The target is a bacterial DUF1330 domain-containing protein.

Target sequence: MTAYWIAHVTIHDMQQYQEYMKLAPAAFQKYGAKFLARGGESVCVEGQAYQRHVIIEFPDLATAQQCYDSEEYKQARLAREGCADVMISFVEGLPTN

Starting nanobody sequence: EVQLVESGGGVVQPGGSLRLSCAASGFTLSRYEMYWYRQAAGIERELIAAIDAEGKIYYVDSVKGRFTISRDNSENTMYLQMNSLRAEDTGLYYCARLNLEGDAFSYDELFIWGQGTLVTVSS

A model of the two together, with the target as the first chain:
């Protein structure tokens, strides 16, 4: 079942966040990520606002979890520690057939 | 076709000023996160300033108080006013926009880059 990595980010230290941006792509590529939204224009119509939104498609929930737990993503996550507010969820998609 | 064209580079004495321009075509500049980077010889591009779609401005510590990012939405153009220039500010200056394509997996592919404009600070 296709799954989605949904992230909401507000960046406080853009200089430090560049280190995350340098490191994270290796993890996403290794685990077959397909970006559906990546920092495009957004409108907060209700609830807590964030500045940047990312939606990534993975083959299943287990693969999304493996990407998050990978050594590559752990290094990227350490690089963004303290420089951004981040909320990430993994969501199983609906069947298409 | 998204394009970014930088201009305004040149040779200037230490303590001098320059104003760089980044003319955008193929998109509305104010709807995107926009960046200024610089690249000194032999090193990778480094971020110097950014402005997000909501107008929040970011500077790296080395340029704070000397450089000012701005934009003119009627001209679809972003600017970098550089004051109190130093020898270490010498380099090729790029503007950039986030690349929204889903298959970008290297750092350079995360952005759409201009061709750059050269700034030389020398006595």
């Amino acid at each position: 079942m296709t799954a989605y990595w949904i992230a909401h980010v507000t960046i406080h230290d853009m200089q430090q966040y560049q280190e995350y941006m340098k490191l994270a792509p290796a993890a996403f590529q290794k685990y077959g990520a397909k970006f559906l939204a990546r920092g495009g224009e957004s409108v907060c119509v209700e609830g807590q606002a964030y500045q940047r939104h990312v939606i990534i498609e993975f083959p299943d929930l287990a693969t999304a979890q493996q990407c998050y737990d990978s050594e590559e993503y752990k290094q990227a996550r350490l690089a963004r520690e303290g420089c951004a507010d981040v909320m990430i969820s993994f969501v199983e998609g609906l069947p298409t057939n | 076709e998204v394009q970014l064209v930088e201009s305004g580079g040149g040779v200037v004495q230490p303590g001098g000023s320059l104003r760089l321009s980044c003319a955008a075509s193929g998109f509305t500049l104010s709807r995107y996160e926009m960046y200024w980077y610089r690249q000194a010889a032999g090193i990778e591009r480094e971020l110097i300033a950014a402005i997000d779609a909501e107008g929040k401005i970011y500077y790296v510590d080395s340029v704070k108080g000397r450089f000012t990012i701005s934009r003119d939405n009627s001209e679809n153009t972003m600017y970098l006013q550089m004051n109190s220039l130093r020898a270490e500010d010498t380099g090729l200056y790029y503007c950039a926009r986030l690349n929204l394509e889903g298959d970008a997996f290297s750092y350079d592919e995360l952005f759409i880059w201009g061709q750059g404009t050269l700034v030389t600070v020398s006595s």

Every structure and effect described here is a computer prediction, and nothing has been measured in a lab.

What does K56S do to the binder, whose residues are numbered sequentially along the chain? K56, in CDR2, hydrogen-bonds to the backbone of target I11. Predicted affinity decreases, so the starting design remains the parent sequence, the best so far and the basis for the next step. S56 has no steady contact, and binder Y58 shifts its hydrogen bond from the backbone of target I11 to that of Q15. Serine is probably too short to stand in for lysine.

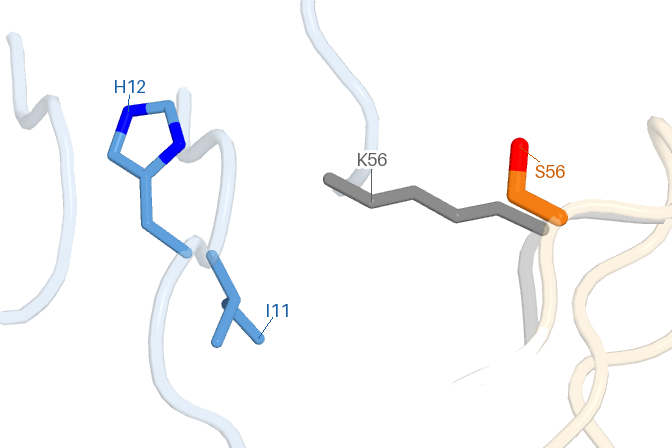
K56S beside target I11 and H12, with the old side chain gray, the new one orange and target residues blue. Here and below, any dashes link polar atoms that lie close in one sampled model; the text goes by what most predictions agree on, which may be fewer bonds.

How does Y58N fare, in the same loop? The tyrosine hydrogen-bonds to the backbone of target I11 and lies against M14. This mutation is expected to reduce affinity sharply, and the binder can no longer be placed reliably. Asparagine can form hydrogen bonds, but likely lacks the reach and the broad ring needed to cover methionine.

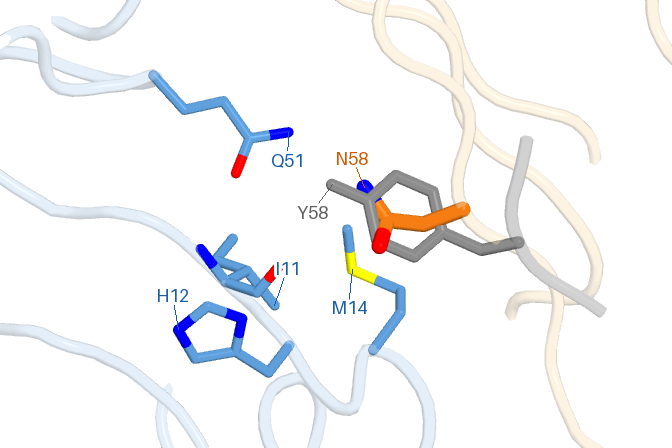
Y58N with target I11, H12, M14 and Q51.

What happens when CDR3 takes G102S, F105P and Y107L together? G102 grazes target F35, F105 rests on target F28, Q29 and F35, and Y107 hydrogen-bonds to target Q18 while covering M21 and K22. Predicted affinity falls steeply, with no dependable model of the complex. Removing the aromatic rings is a plausible cause, though no single mutation can be blamed.

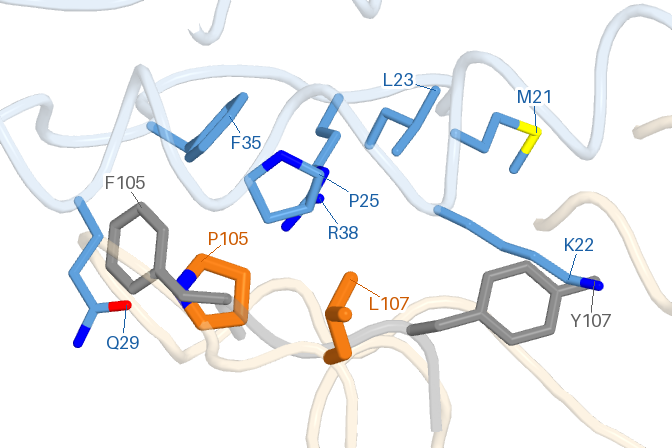
F105P and Y107L among target M21, K22, P25, Q29, F35 and R38.

What about G102W alone, which puts a large ring where glycine only brushes target F35? Predicted affinity decreases. W102 leans on target K34, and binder L100 and F105 gain packing, but binder K56 and Y58 lose their bonds to target I11, and binder Y35 leaves target M14. Accommodating tryptophan may shift the nanobody at the expense of CDR2.

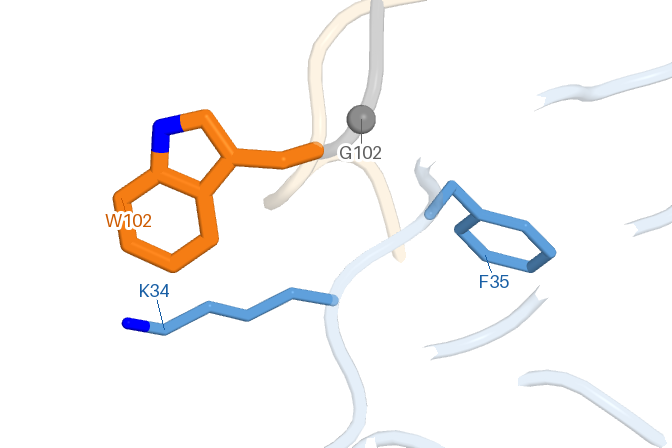
G102W next to target K34 and F35.

How does the binder respond to G102V, A104D and F105I? In CDR3, G102 lies near target F35, the A104 backbone hydrogen-bonds to target R38, and F105 sits against target F28, Q29 and F35. A large loss of affinity is expected, and no convincing binding arrangement emerges. Isoleucine may fit the aromatic patch poorly, or the other mutations may distort the loop.

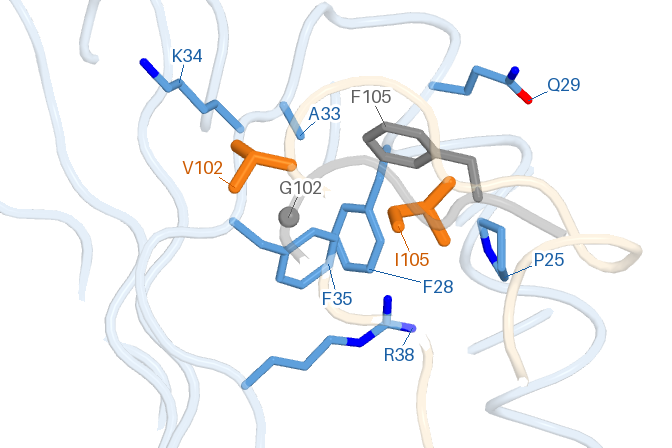
F105I and G102V near target P25, F28, Q29, K34 and F35.

What follows from L100P, at a CDR3 leucine that rests on target G40? Predicted affinity increases, and this variant becomes the parent sequence. P100 itself only skims target R38, but the backbone of binder N99 now hydrogen-bonds to that arginine, and binder Y32 settles on target G40. Proline restricts the backbone, so it may hold the loop in a shape suited to this surface.

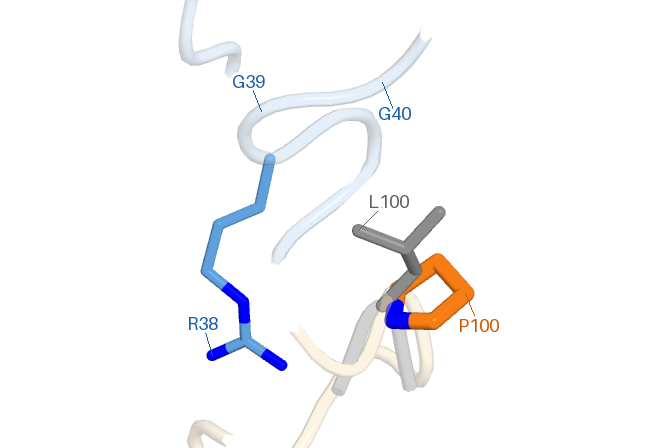
L100P with target R38, G39 and G40.

What is the effect of Y107F, which removes the hydroxyl from the CDR3 tyrosine that bonds to target Q18 and covers M21 and K22? Predicted affinity is essentially unchanged, and the parent sequence keeps tyrosine. F107 loses the hydrogen bond but retains the packing, while binder L110 gains contact with target P25. The ring appears to matter more than its hydroxyl.

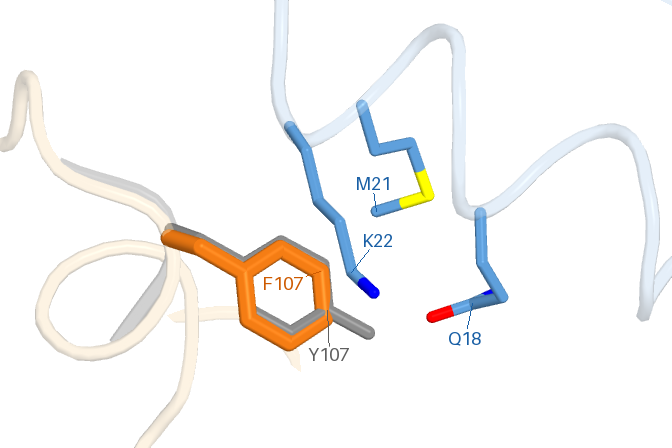
Y107F against target Q18, M21 and K22.

Where does combining R31H, L98Q and Y107F lead? R31, in CDR1, packs and forms a salt bridge with target E41. In CDR3, L98 lightly touches target M21, R38, G39 and R52, and Y107 engages target Q18, M21 and K22. The combination is expected to reduce affinity and is set aside. Q98 bonds to the backbone of target G39 and F107 stays packed, but H31 has no lasting contact and binder Y32 leaves target G40. Weaker CDR1 contact may contribute, although this step cannot separate the mutations.

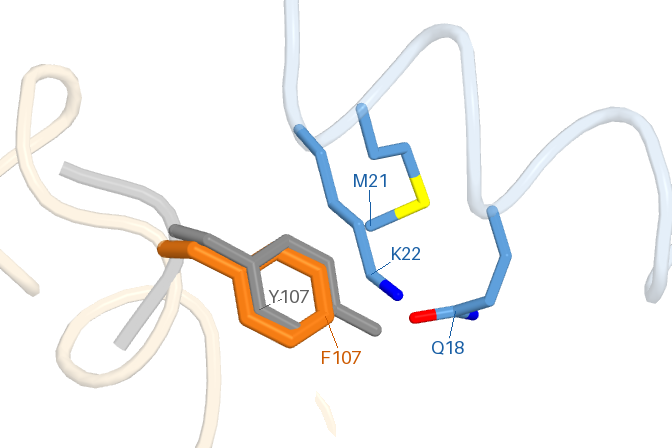
Y107F in the triple mutant, with target Q18, M21 and K22.

What comes of E54R, G102Y and A104G? E54, in CDR2, has no steady partner, while in CDR3 G102 grazes target K34 and F35, and A104 grazes target F35 and R38. Predicted affinity increases greatly, and all three mutations enter the parent sequence. R54 scarcely reaches target A49, but the backbones of Y102 and G104 hydrogen-bond to target R38, replacing the bond from binder N99. Binder P100 now lies on target G39 and G40. CDR3 seems to fit better around the arginine, though the credit belongs to the set.

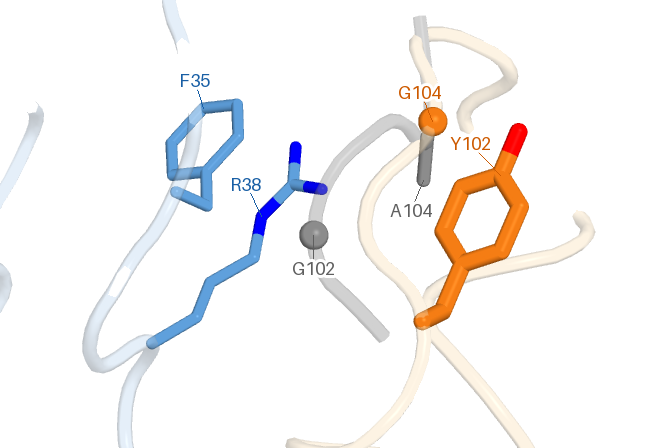
A104G and G102Y beside target F35 and R38.

How does I57L play out, at a CDR2 position without a stable target contact? Predicted affinity stays about level, so the mutation is not retained. Leucine finds no partner either, and exchanging similar side chains here probably leaves the interface undisturbed.

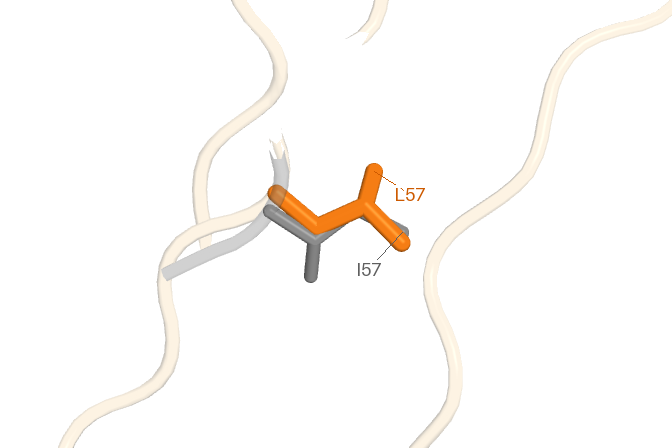
I57L, with no target residue close enough to be drawn.

What does Y107E do in CDR3? The tyrosine lies across target Q18, M21 and K22 and hydrogen-bonds to Q18. The change is expected to reduce affinity severely, leaving the binder's position uncertain. Glutamate could in principle pair with the lysine, but this site seems to need a flat, largely nonpolar surface, as the tolerance of phenylalanine also suggests.

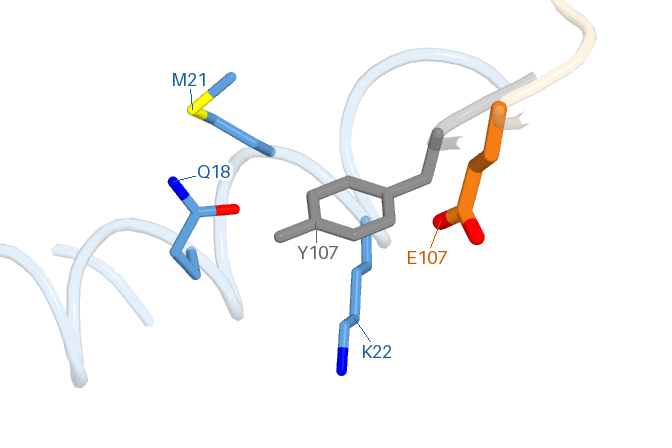
Y107E with target Q18, M21 and K22.

What if R31K comes with the CDR3 reversions P100L and Y102G? R31 forms a salt bridge with target E41, P100 rests on target G39 and G40, and the Y102 backbone bonds to target R38. Predicted affinity drops sharply. K31 hardly meets E41, yet L100 still packs and G102 keeps the backbone bond. Elsewhere, binder Y35, L47 and L110 lose packing on target M14, Q15 and R38, respectively. A more flexible CDR3 may loosen the wider interface.

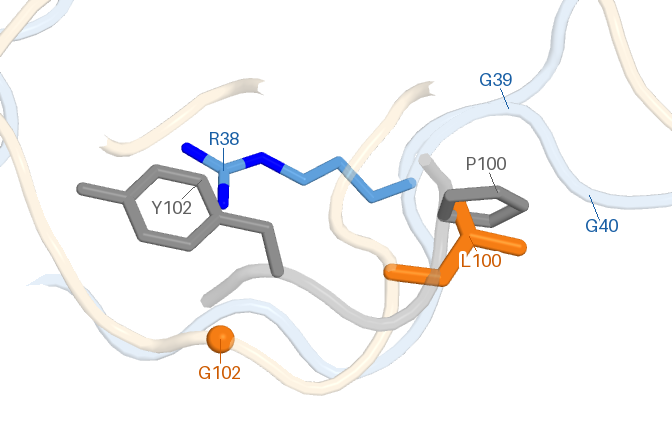
P100L and Y102G near target R38, G39 and G40.

How do R31L, G104Y and F105Y fare as a group? R31 pairs with target E41, the G104 backbone bonds to target R38, and F105 nestles among target P25, F28, Q29 and F35. Computed affinity is far lower, and the complex cannot be modelled with confidence. Crowding around CDR3 is one possible reason, but the individual effects are unresolved.

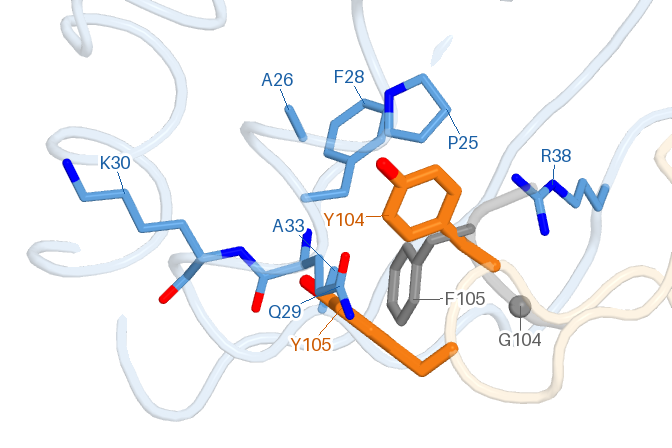
F105Y and G104Y laid onto the parent sequence's pose, near target P25, F28, Q29 and R38.

What does P100L do by itself, replacing the proline that lies on target G39 and G40? Predicted affinity decreases. Leucine still contacts G40, but binder L110 and F111 come away from target M21. Proline is now favored over leucine in two backgrounds, and these losses further along CDR3 support a role in shaping the loop.

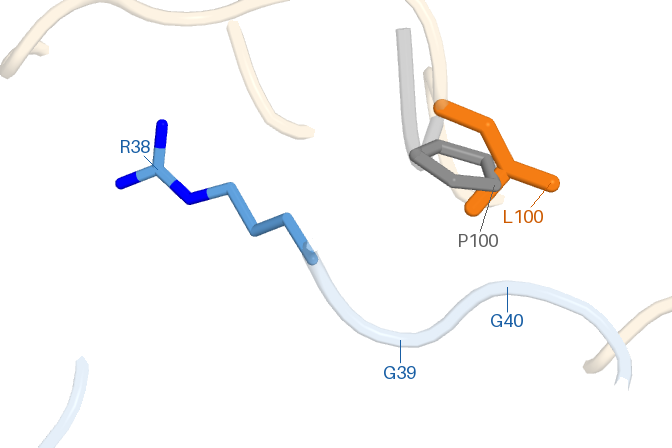
P100L beside target R38, G39 and G40.

And what about R31K alone, at the CDR1 salt bridge to target E41? Expected affinity hardly moves, and arginine stays in the parent sequence. Lysine makes no steady contact, so the salt bridge appears dispensable. The large loss with R31K, P100L and Y102G together may therefore reflect Y102G adding to the loss of proline, or an interplay among the mutations.

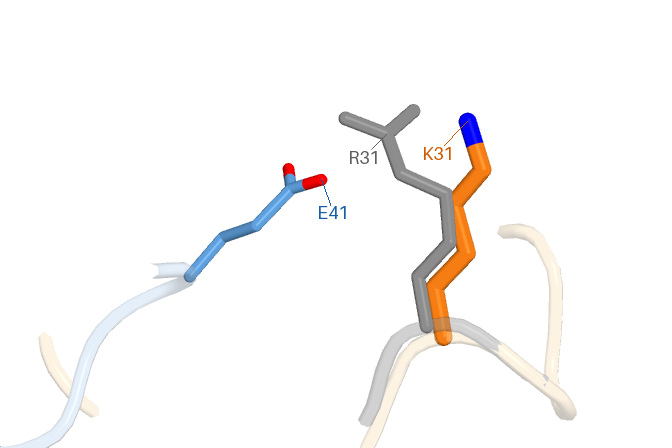
R31K with target E41.

What happens with L98Q on its own, now that this CDR3 leucine sits against target G39? It is expected to enhance affinity and joins the parent sequence. Glutamine hydrogen-bonds to the G39 backbone, although binder E33 and Y35 lose their links to target R52, and Y35 also leaves target M14. An amide probably suits this exposed backbone better than a hydrocarbon does. The same bond forms in the earlier combination with R31H and Y107F, so that decline likely stems from the accompanying mutations or the different background.

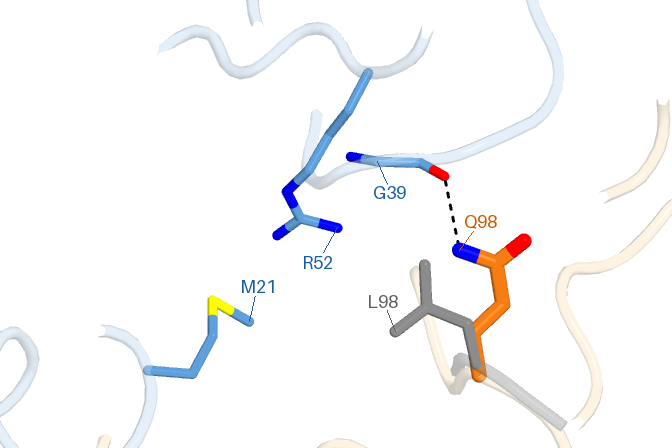
L98Q among target M21, G39 and R52.

How does G104A, the addition of a methyl group, affect the CDR3 position whose backbone bonds to target R38? Predicted affinity decreases greatly. That bond survives, but contacts shift elsewhere: binder E33 trades target Q51 for R52, binder L47 moves from target Q15 to Q18, and binder K56 loses target I11. These changes do not readily explain so large a loss. Glycine may permit a close approach or a backbone turn that alanine strains.

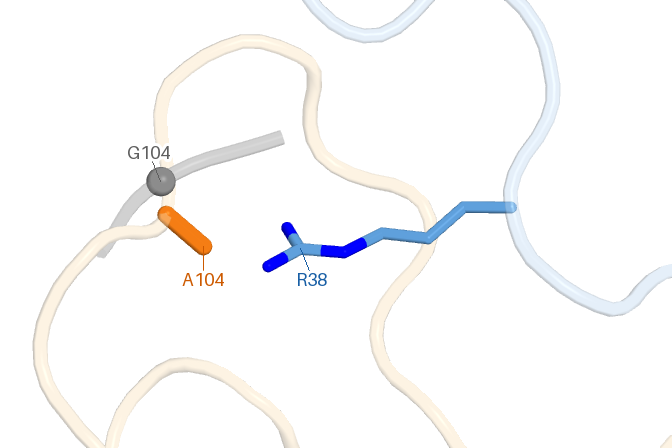
G104A next to target R38.

What does G104Y do to the same glycine, with its backbone bond to target R38? It is expected to reduce affinity drastically, and no reliable placement of the binder is found. As with alanine, the likely difficulty is a lack of room or backbone freedom for a side chain.

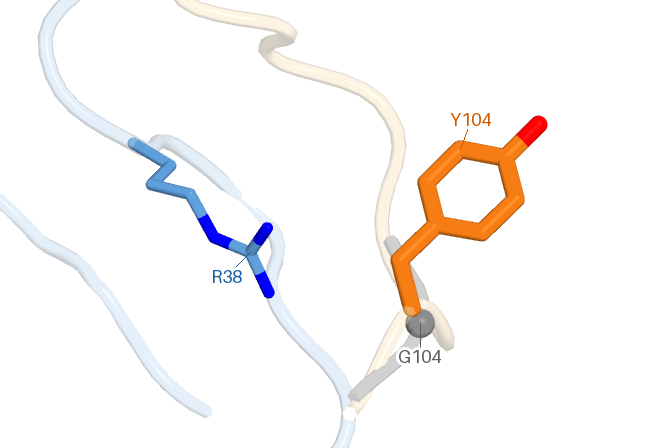
G104Y next to target R38.

The best design overall carries E54R, L98Q, P100 from L100P, G102Y and A104G, and its predicted affinity is far above that of the starting nanobody.

Final nanobody sequence: EVQLVESGGGVVQPGGSLRLSCAASGFTLSRYEMYWYRQAAGIERELIAAIDARGKIYYVDSVKGRFTISRDNSENTMYLQMNSLRAEDTGLYYCARQNPEYDGFSYDELFIWGQGTLVTVSS

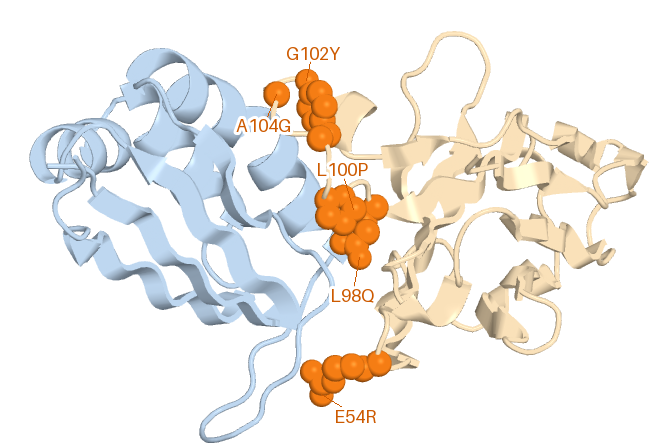
The final complex, with the target pale blue, the binder pale orange and side chains that differ from the start as orange spheres.

The predictions favor a binder whose CDR3 fits closely around target R38, G39 and G40. They prefer glutamine at binder position 98 to bond to the target backbone, proline at 100, probably to set the loop's shape, and glycine at 104. The backbones of binder 102 and 104 hold target R38. Tyrosine at 102 belongs to the best combination, though its own contribution is never isolated, and neither is that of binder R54.

Aromatic side chains are favored around this center. Binder F105 covers target P25, F28, Q29 and F35, although it is only ever changed alongside other positions. Binder 107 takes tyrosine or phenylalanine against target M21 and K22. In CDR2, Y58 covers target M14 and joins the long K56 side chain in bonding to the backbone of target I11. The binder's framework adds modelled contacts that no step tests: Y37 with target Q18, E44 with target K22, and L47 and V60 around target M14 and Q15.

Conservative mutations at binder 31 and 57 make little predicted difference. The predictions argue against shortening the side chains at binder 56 or 58, restoring leucine at 100, placing tryptophan at 102 or glutamate at 107, and giving 104 even a methyl group in the final loop.